# Designing a minibinder against an actinomycete cell entry protein

The target is a cell entry protein from Actinomycetes, possibly a single domain of it.

Target sequence: MSNPFNERVIEEFRANGGVVGGDFAGTDLLLLTTVGARSGLPRTTPLVYLPHGPHLTVFALNGGDPAAPAWYHNLRAHPDRLTAEVGRDTYPVRASEVTDEDEYESLWRRQIAIEPKFATFRARAGRRVPVLLLHREGGGGGGDVSV

Starting binder: QIALPSEEELKEMEKEFPPEMVSILRKLQEKIQELENSDGEDSEALKEEYENDYYDLINFFFIIYLRNNQ

In silico complex, binder last:
Amino acid sequence: MSNPFNERVIEEFRANGGVVGGDFAGTDLLLLTTVGARSGLPRTTPLVYLPHGPHLTVFALNGGDPAAPAWYHNLRAHPDRLTAEVGRDTYPVRASEVTDEDEYESLWRRQIAIEPKFATFRARAGRRVPVLLLHREGGGGGGDVSV
Amino acid sequence: QIALPSEEELKEMEKEFPPEMVSILRKLQEKIQELENSDGEDSEALKEEYENDYYDLINFFFIIYLRNNQ
């Protein structure tokens, strides 16, 4: 765990069924656990998310920084070792990057309608910001349809 | 690679965020820079951990900024 601010958010998230108060009140948060691209160590990051059908949308926005966030690089390096926590649920996920232009812009419009500052940060980034869908994976794999 | 903040950016952050947050960023920046000069293979994994710490702190600032309308 990297800093006391993240640790407190994670502890509160887990203690209160995914609800974090104070400065985070009313913000839809998930916890994404990735594995360090080189270290192989797990790292958990609180992220703003947007529901999209059965999937969860996250934006690799890094606060408008020109560089992509570390969790995105970790995700790309170890795409089969991702865990999401939403509410009281914890489950493995896989990620897909949104490449269809209409879907990409639709998700941005939806997120900006909820939180207008996403438009500011998108513009500040000065790059194509990856938009990722997190797909929940079942405990035995989603492909066990023979039973 | 991480894009470390300039001294000007750090000074602007000190005006708006708790000094202890910015102090942690400065320490992480120093550790990353020290490891840039190291040749050990273990230093790259350790550098990655400090870079992850740095980006996690930036992400925390970002979420607070969304709610506080700064």

All structures and changes in binding described here are computed, not measured.

## Variant 1

Problem: The binder's Glu20 (helix 2) grazes target Phe5, while Phe62 (helix 3) nestles against target Leu61, Gly63, Phe118 and Phe121. What happens with arginine in place of Glu20 and tyrosine in place of Phe62?

Solution: The pair is predicted to diminish binding, so the starting binder remains the working design. No reliable pose emerges. A hydroxyl may suit that nonpolar patch poorly, though the charge reversal could also be responsible.

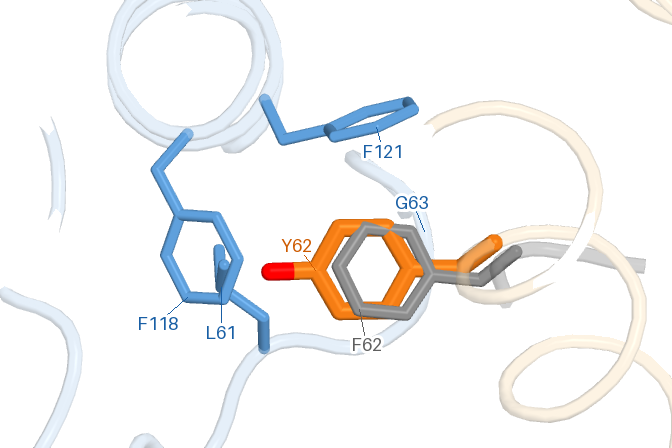
Tyrosine in place of Phe62 near target Leu61, Gly63, Phe118 and Phe121, with the old side chain gray, the new one orange and target residues blue. The close-ups each come from a single predicted structure, whose polar contacts are dashed; the description keeps to bonds found in a majority of the models.

## Variant 2

Problem: Binder Ala45 (helix 3) touches target Ser39, and Asn69, in the tail, touches target Lys117. How do isoleucine in place of Ala45 and threonine in place of Asn69 fare?

Solution: This variant ranks higher and becomes the working design. Both residues keep their partners. Isoleucine may bury more surface, but the contacts offer no clear explanation.

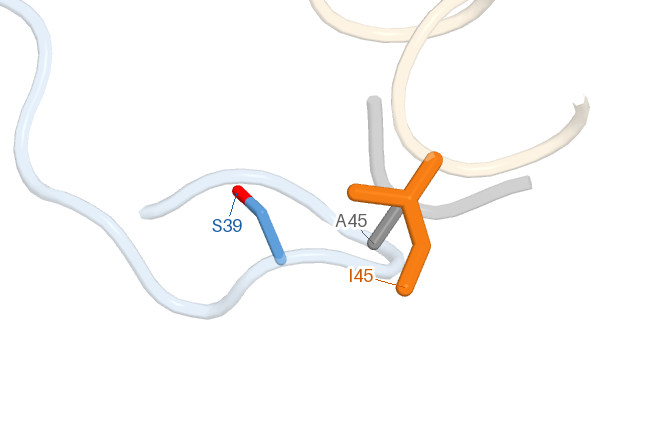
Isoleucine in place of Ala45, beside target Ser39.

## Variant 3

Problem: On helix 3, Leu57 meets target Phe5, Phe62 fills the patch around target Phe118, and Leu66 contacts target Lys117 and Phe118. What follows from phenylalanine in place of Leu57, leucine in place of Phe62 and lysine in place of Leu66?

Solution: The set is predicted to be strongly deleterious and is dropped. It yields no trustworthy pose. Losing an aromatic ring and putting a positive charge near target Lys117 are both plausible costs.

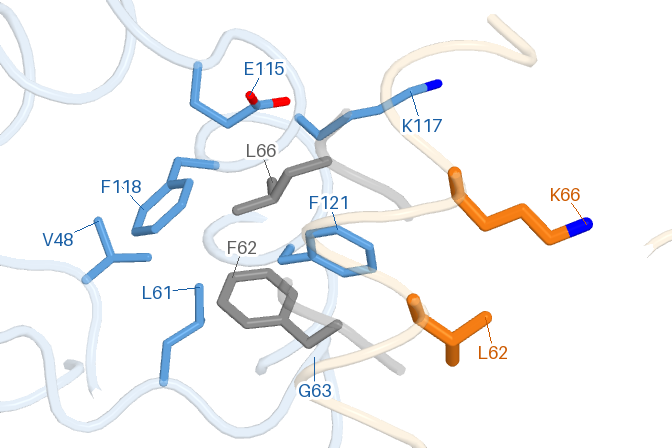
Leucine in place of Phe62 and lysine in place of Leu66, near target Leu61, Lys117, Phe118 and Phe121.

## Variant 4

Problem: Ala3, in the binder's opening loop, touches target Pro66, and Tyr55 (helix 3) lies against target Asn62, Pro69 and Ala70. What comes of arginine in place of Ala3 and serine in place of Tyr55?

Solution: These substitutions are predicted to boost binding and are kept. Arg3 stays against Pro66, while Ser55 hydrogen-bonds to the backbone of Ala70. A small polar group may fit this spot better than a bulky ring.

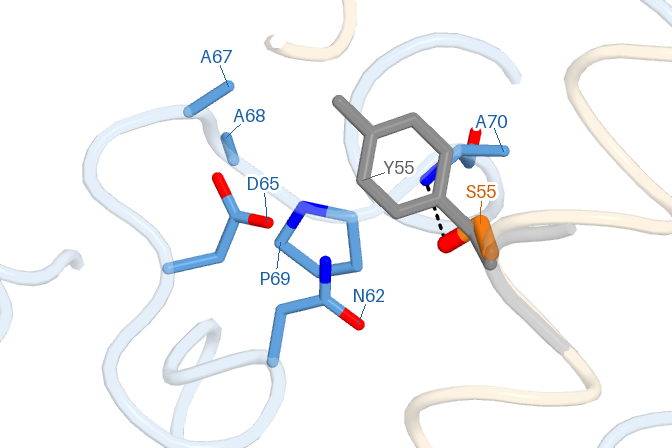
Serine in place of Tyr55, near target Asn62, Pro69 and Ala70.

## Variant 5

Problem: On helix 3, Phe60 contacts target Phe5, Val9 and Phe24, and Asn68 makes a backbone hydrogen bond with target Lys117. What about glutamine in place of both Phe60 and Asn68?

Solution: The change is predicted to be neutral and is not adopted. Gln60 touches target Phe5 and Asn6 and hydrogen-bonds to the Phe5 backbone, perhaps offsetting lost nonpolar contact. Gln68 finds no lasting partner.

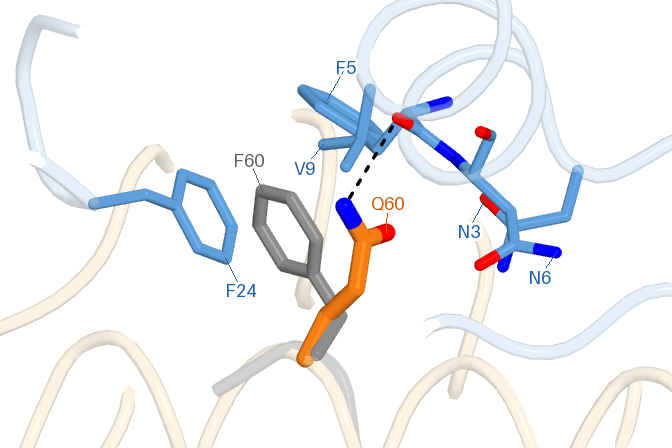
Glutamine in place of Phe60, near target Phe5, Asn6, Val9 and Phe24.

## Variant 6

Problem: Glu48 (helix 3) hydrogen-bonds to the backbone of target Ala37, Arg38 and Ser39, and to the Ser39 side chain. Nearby Glu51 brushes target Ala70. How do phenylalanine in place of Glu48 and lysine in place of Glu51 fare?

Solution: The variant is predicted to bind far more weakly and is discarded. Phe48 merely leans on Arg38, and Lys51 has no steady partner. The likely cause is that a ring cannot replace the carboxylate's hydrogen bonds to this loop.

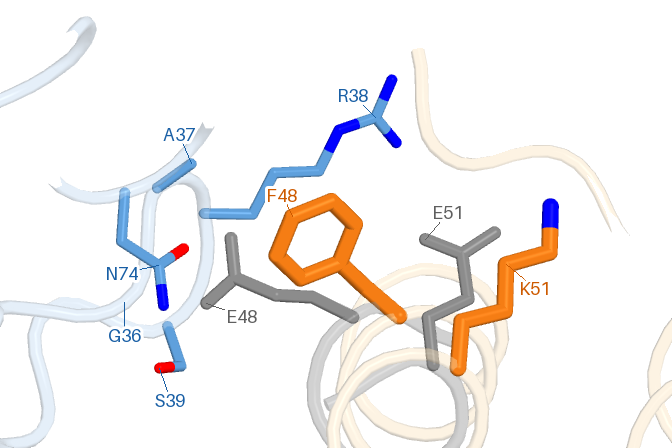
Phenylalanine in place of Glu48 and lysine in place of Glu51, near target Ala37, Arg38 and Ser39.

## Variant 7

Problem: Pro5, in the opening loop, has no steady target partner. Arg67 (helix 3) touches target Asp23 and hydrogen-bonds to the target's Ala25 backbone. What happens with alanine in place of Pro5 and lysine in place of Arg67?

Solution: The pair is predicted to be beneficial and is carried forward. Ala5 stays unengaged. Lys67 touches target Thr27, hydrogen-bonds to the Gly26 backbone and forms a salt bridge with Glu115, while binder Arg3 pairs with target Asp65. These charge pairs may contribute.

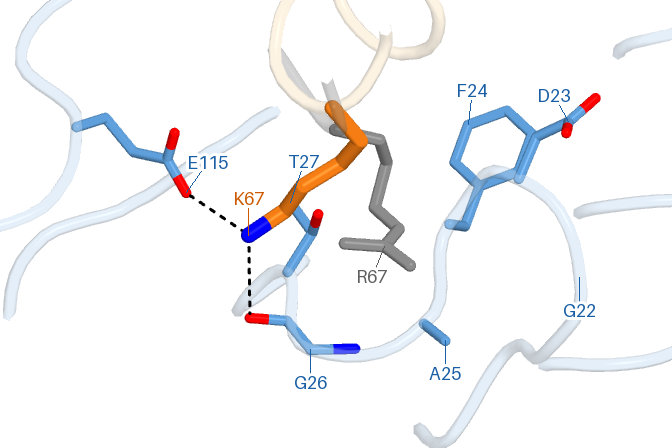
Lysine in place of Arg67, near target Asp23, Ala25, Gly26, Thr27 and Glu115.

## Variant 8

Problem: Gln1, at the binder's tip, touches target His73. On helix 3, Glu44 forms a salt bridge with target Arg38, and Phe60 meets target Phe5, Val9 and Phe24. What follows from serine in place of Gln1 and leucine in place of both Glu44 and Phe60?

Solution: Predicted to bind more tightly, this becomes the working design. Ser1 skims target Ala67, Leu44 rests against Arg38, and Leu60 contacts target Phe5, Asn6 and Phe24. Binder Glu20 and Ile24 gain contact with target Phe5 and Pro4, respectively, so helix 2 may be settling closer.

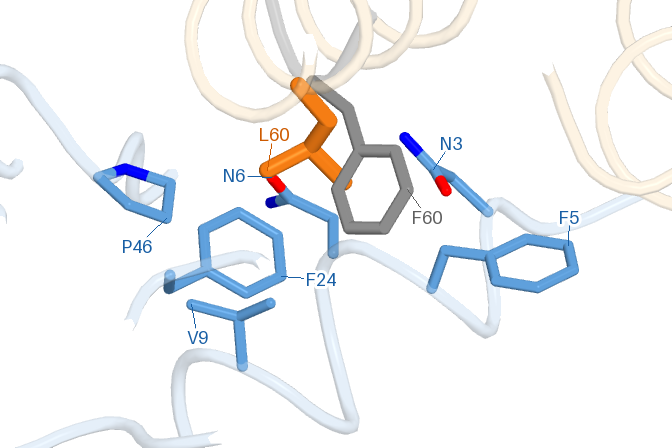
Leucine in place of Phe60, near target Phe5, Asn6, Val9 and Phe24.

## Variant 9

Problem: On helix 3, Ile58 just reaches target Asn62, and Lys67 engages target Gly26, Thr27 and Glu115. What do asparagine in place of Ile58 and valine in place of Lys67 do?

Solution: The ranking hardly moves, and the working design stays. Asn58 hydrogen-bonds to Asn62, and Val67 touches target Asp23 and Phe24. These gains may balance the lost salt bridge.

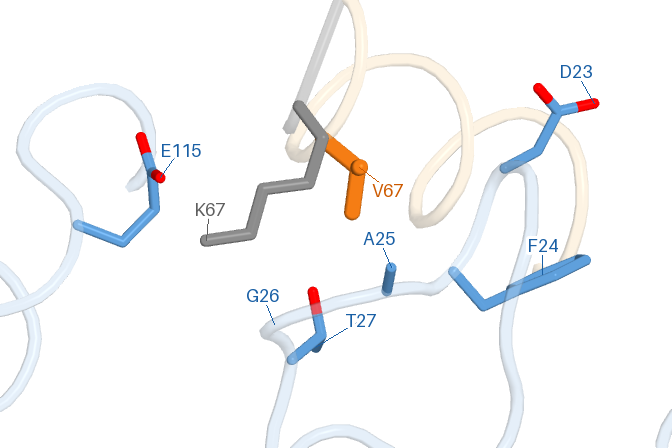
Valine in place of Lys67, near target Asp23, Phe24, Gly26 and Glu115.

## Variant 10

Problem: Glu49 (helix 3) hydrogen-bonds to target Ser39 and pairs with target Arg43, while Ile58 grazes target Asn62. How do glutamine in place of Glu49 and methionine in place of Ile58 compare?

Solution: They are predicted to be neutral and are left out. Gln49 retains only a backbone hydrogen bond with Arg43, and Met58 remains peripheral. The charge at position 49 appears dispensable here.

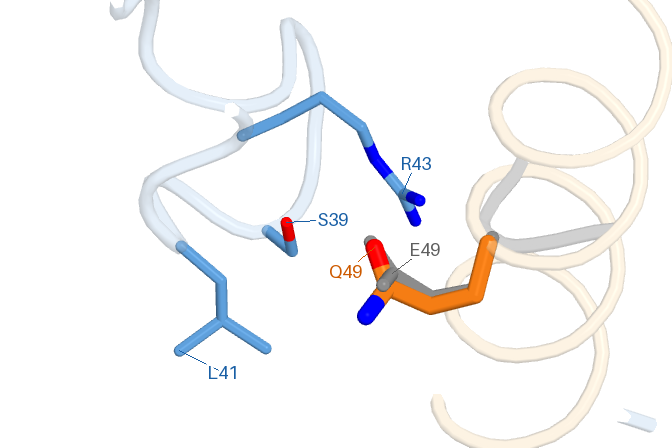
Glutamine in place of Glu49, near target Ser39, Leu41 and Arg43.

## Variant 11

Problem: Leu10 (helix 1) makes no steady target contact, and the binder's last residue, Gln70, brushes target Lys117. What comes of phenylalanine in place of Leu10 and asparagine in place of Gln70?

Solution: Predicted binding is about the same, so neither is kept. Neither new residue holds on to the target, which probably explains the indifference.

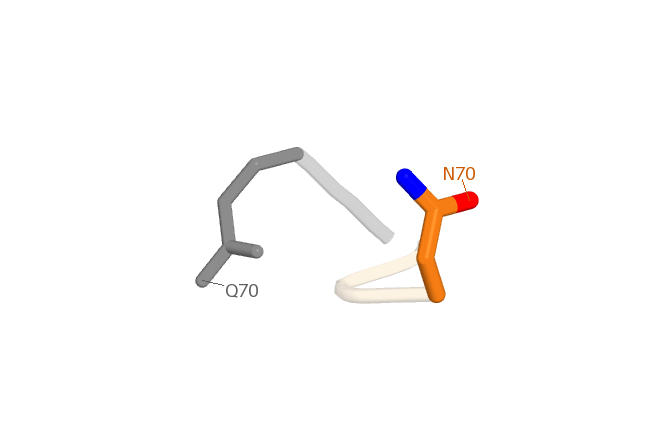
Asparagine in place of Gln70, with the old binder overlaid on the new pose and no target residue close enough to draw.

## Variant 12

Problem: Arg3, in the opening loop, touches target Pro66 and pairs with target Asp65. Ile58 (helix 3) skims target Asn62. What happens with serine in place of Arg3 and glutamate in place of Ile58?

Solution: The variant ranks level with the working design, which stays. Ser3 keeps only the Pro66 contact. Glu58 hydrogen-bonds to Asn62, possibly compensating for the lost salt bridge and for its own closeness to negatively charged Asp65.

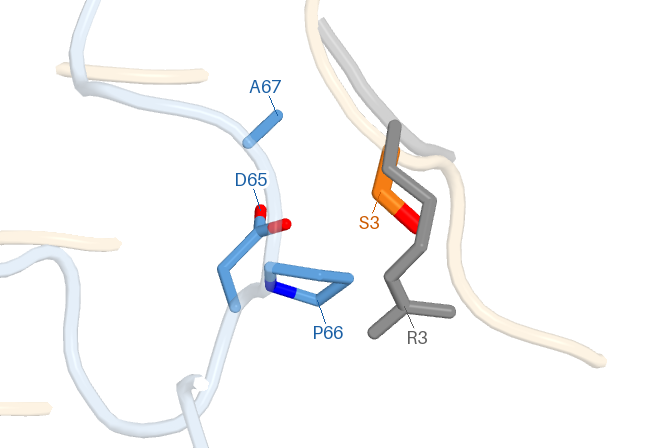
Serine in place of Arg3, near target Asp65, Pro66 and Ala67.

## Variant 13

Problem: On helix 3, Leu44 touches target Arg38, Ile45 touches target Arg38 and Ser39, and Leu60 meets target Phe5, Asn6 and Phe24. What about lysine in place of Leu44, alanine in place of Ile45 and isoleucine in place of Leu60?

Solution: The combination is predicted to be neutral and is set aside. Lys44 lies against Arg38 despite their like charges, Ala45 keeps Ser39, and Ile60 trades Phe5 for target Val9. These positions seem tolerant.

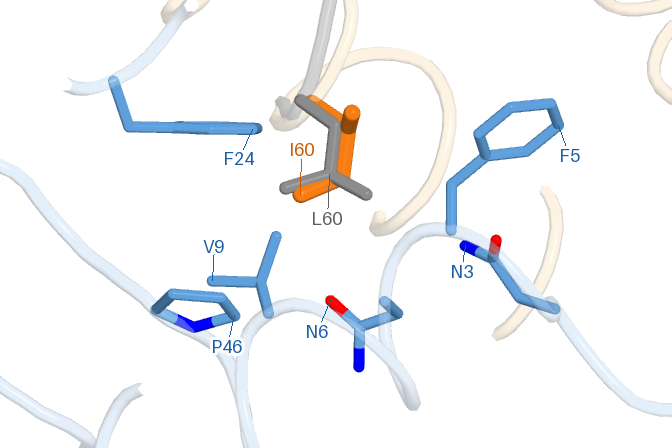
Isoleucine in place of Leu60, near target Phe5, Asn6, Val9 and Phe24.

## Variant 14

Problem: On helix 3, Ser55 hydrogen-bonds to target Ala70, Leu57 touches target Asn3, and Phe62 occupies the patch around target Phe118. How do alanine in place of Ser55, phenylalanine in place of Leu57 and lysine in place of Phe62 fare?

Solution: The variant ranks much lower and is dropped. Ala55 cannot make the hydrogen bond, Phe57 adds contact with target Phe5, and Lys62 loses target Leu61 and Phe118. The nonpolar patch probably favors phenylalanine, although this variant also shares Phe57 with the heavy loss in variant 3.

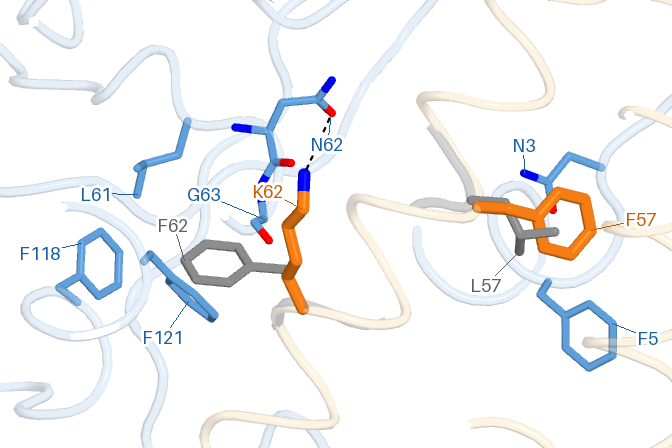
Lysine in place of Phe62 and phenylalanine in place of Leu57, near target Asn3, Phe5, Leu61, Phe118 and Phe121.

## Variant 15

Problem: Lys31 (helix 2) has no steady target partner. On helix 3, Asp53 forms a salt bridge with target Arg43, and Asn68 grazes target Lys117. What follows from histidine in place of Lys31, serine in place of Asp53 and methionine in place of Asn68?

Solution: The set is predicted to boost binding and becomes the working design. Ser53 hydrogen-bonds to Arg43 and the target's Met1 backbone, and through its own backbone to target Asn3. His31 and Met68 add no contacts, so securing the target's N-terminus is a plausible, though unisolated, cause.

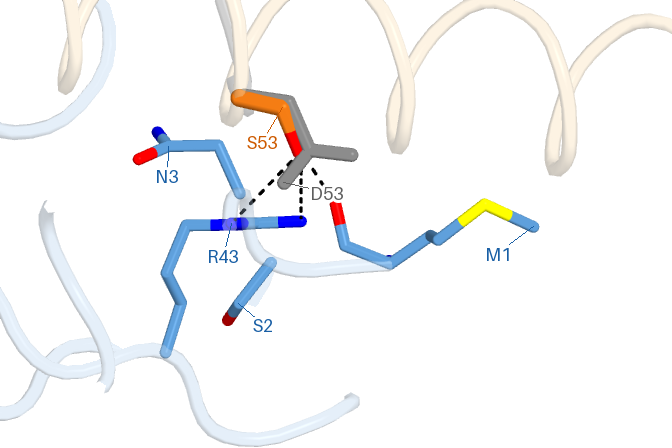
Serine in place of Asp53, near target Met1, Ser2, Asn3 and Arg43.

## Variant 16

Problem: On helix 3, Ile63 contacts target Phe24 and Leu29, and Ile64 contacts target Asp23 and Phe24. What do tryptophan in place of Ile63 and phenylalanine in place of Ile64 do?

Solution: They are predicted to be deleterious and are not kept. Trp63 reaches target Val48 and Phe118 but leaves Leu29, and Phe64 retains only Asp23. Binder Phe62 loses target Leu61 and Phe118, suggesting that the added bulk crowds it out.

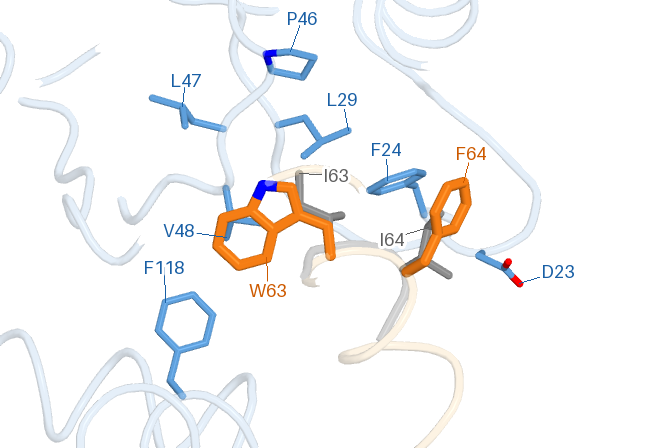
Tryptophan in place of Ile63 and phenylalanine in place of Ile64, near target Asp23, Phe24, Leu29, Val48 and Phe118.

## Variant 17

Problem: Glu20 and Met21 (helix 2) both lie against target Phe5, and Leu66 (helix 3) touches target Phe118. What comes of glutamine in place of Glu20, isoleucine in place of Met21 and methionine in place of Leu66?

Solution: Predicted binding diminishes sharply, and the working design stays. Ile21 keeps Phe5 and Met66 adds target Glu115, but Gln20 disengages and binder Ile24 loses target Pro4. Helix 2 may have shifted unfavorably.

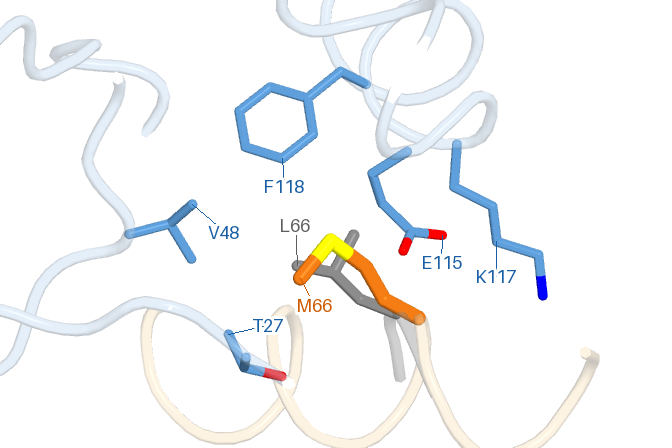
Methionine in place of Leu66, near target Glu115, Lys117 and Phe118.

## Variant 18

Problem: Ile24 (helix 2) touches target Pro4 and Phe5, while Ile2 and Gln70, near the binder's ends, lack steady partners. How do valine in place of Ile2, leucine in place of Ile24 and asparagine in place of Gln70 compare?

Solution: The substitutions are predicted to be neutral and are not adopted. Val2 stays free and Asn70 brushes target Lys117. Leu24 contacts target Met1, Asn3 and Phe5 as binder Leu57 loses the latter two, apparently an even exchange.

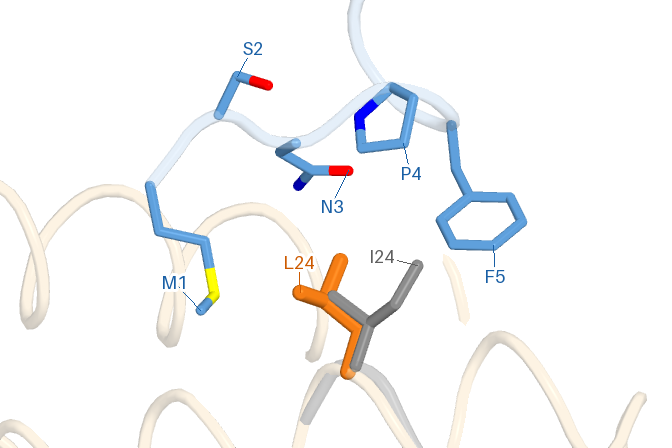
Leucine in place of Ile24, near target Met1, Asn3, Pro4 and Phe5.

## Variant 19

Problem: Glu20 and Met21 (helix 2) rest on target Phe5. Asn52 (helix 3) touches target Arg43 and Ala70 and hydrogen-bonds to target Asn74. What happens with threonine in place of Glu20, tyrosine in place of Met21 and glutamate in place of Asn52?

Solution: This variant is predicted to bind much more weakly and is discarded. Tyr21 keeps Phe5, and Glu52 adds a salt bridge with Arg43. However, Thr20 disengages, binder Ile24 loses target Pro4, and binder Glu48 loses its hydrogen bond to target Ala37. As in variant 17, disturbing helix 2 may be costly.

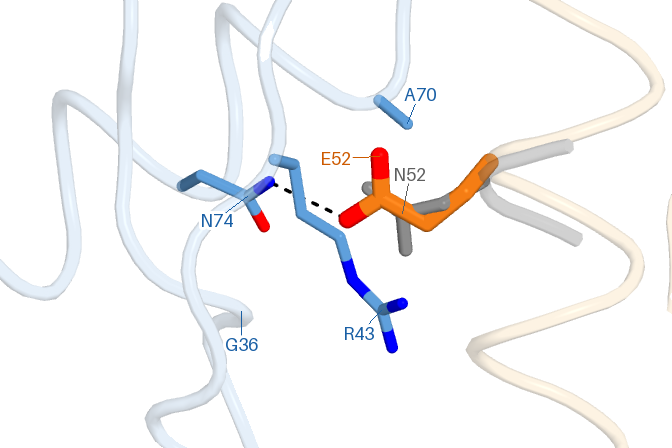
Glutamate in place of Asn52, near target Gly36, Arg43, Ala70 and Asn74.

## The final design

Variant 15 is the best overall. It ranks far higher than the starting binder, and its interface is predicted with confidence.

Final sequence: SIRLASEEELKEMEKEFPPEMVSILRKLQEHIQELENSDGEDSLILKEEYENSYSDLINLFFIIYLKMTQ

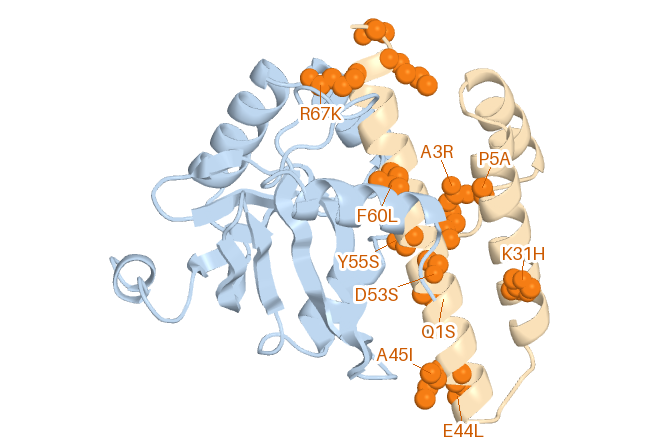
The final complex, with the target pale blue, the binder pale orange and side chains that differ from the start as orange spheres.

## What the predictions favor

Because the substitutions came in groups, each preference is an inference. Helix 3 carries most of the interface. At one end, the predictions favor the binder's Glu48 carboxylate against the target's Ala37 to Ser39 loop. In the middle, they favor small polar residues: Ser53 by the target's N-terminus and Ser55 by target Ala70, alongside the retained Asn52, Asp56 and Asn59. Further along, they favor Phe62 against target Leu61, Phe118 and Phe121, with aliphatic residues at binder positions 57, 60, 63, 64 and 66. On helix 2, they favor keeping Glu20 and Met21 against target Phe5.

Binder positions 44, 45, 49, 58, 60 and 67 appear flexible, and the salt bridges from Arg3 and Lys67 seem optional. The changes to avoid, judging by the predictions, are replacing Glu48 or Phe62, putting large rings at binder positions 57, 63 and 64, and disturbing helix 2 where it meets target Phe5.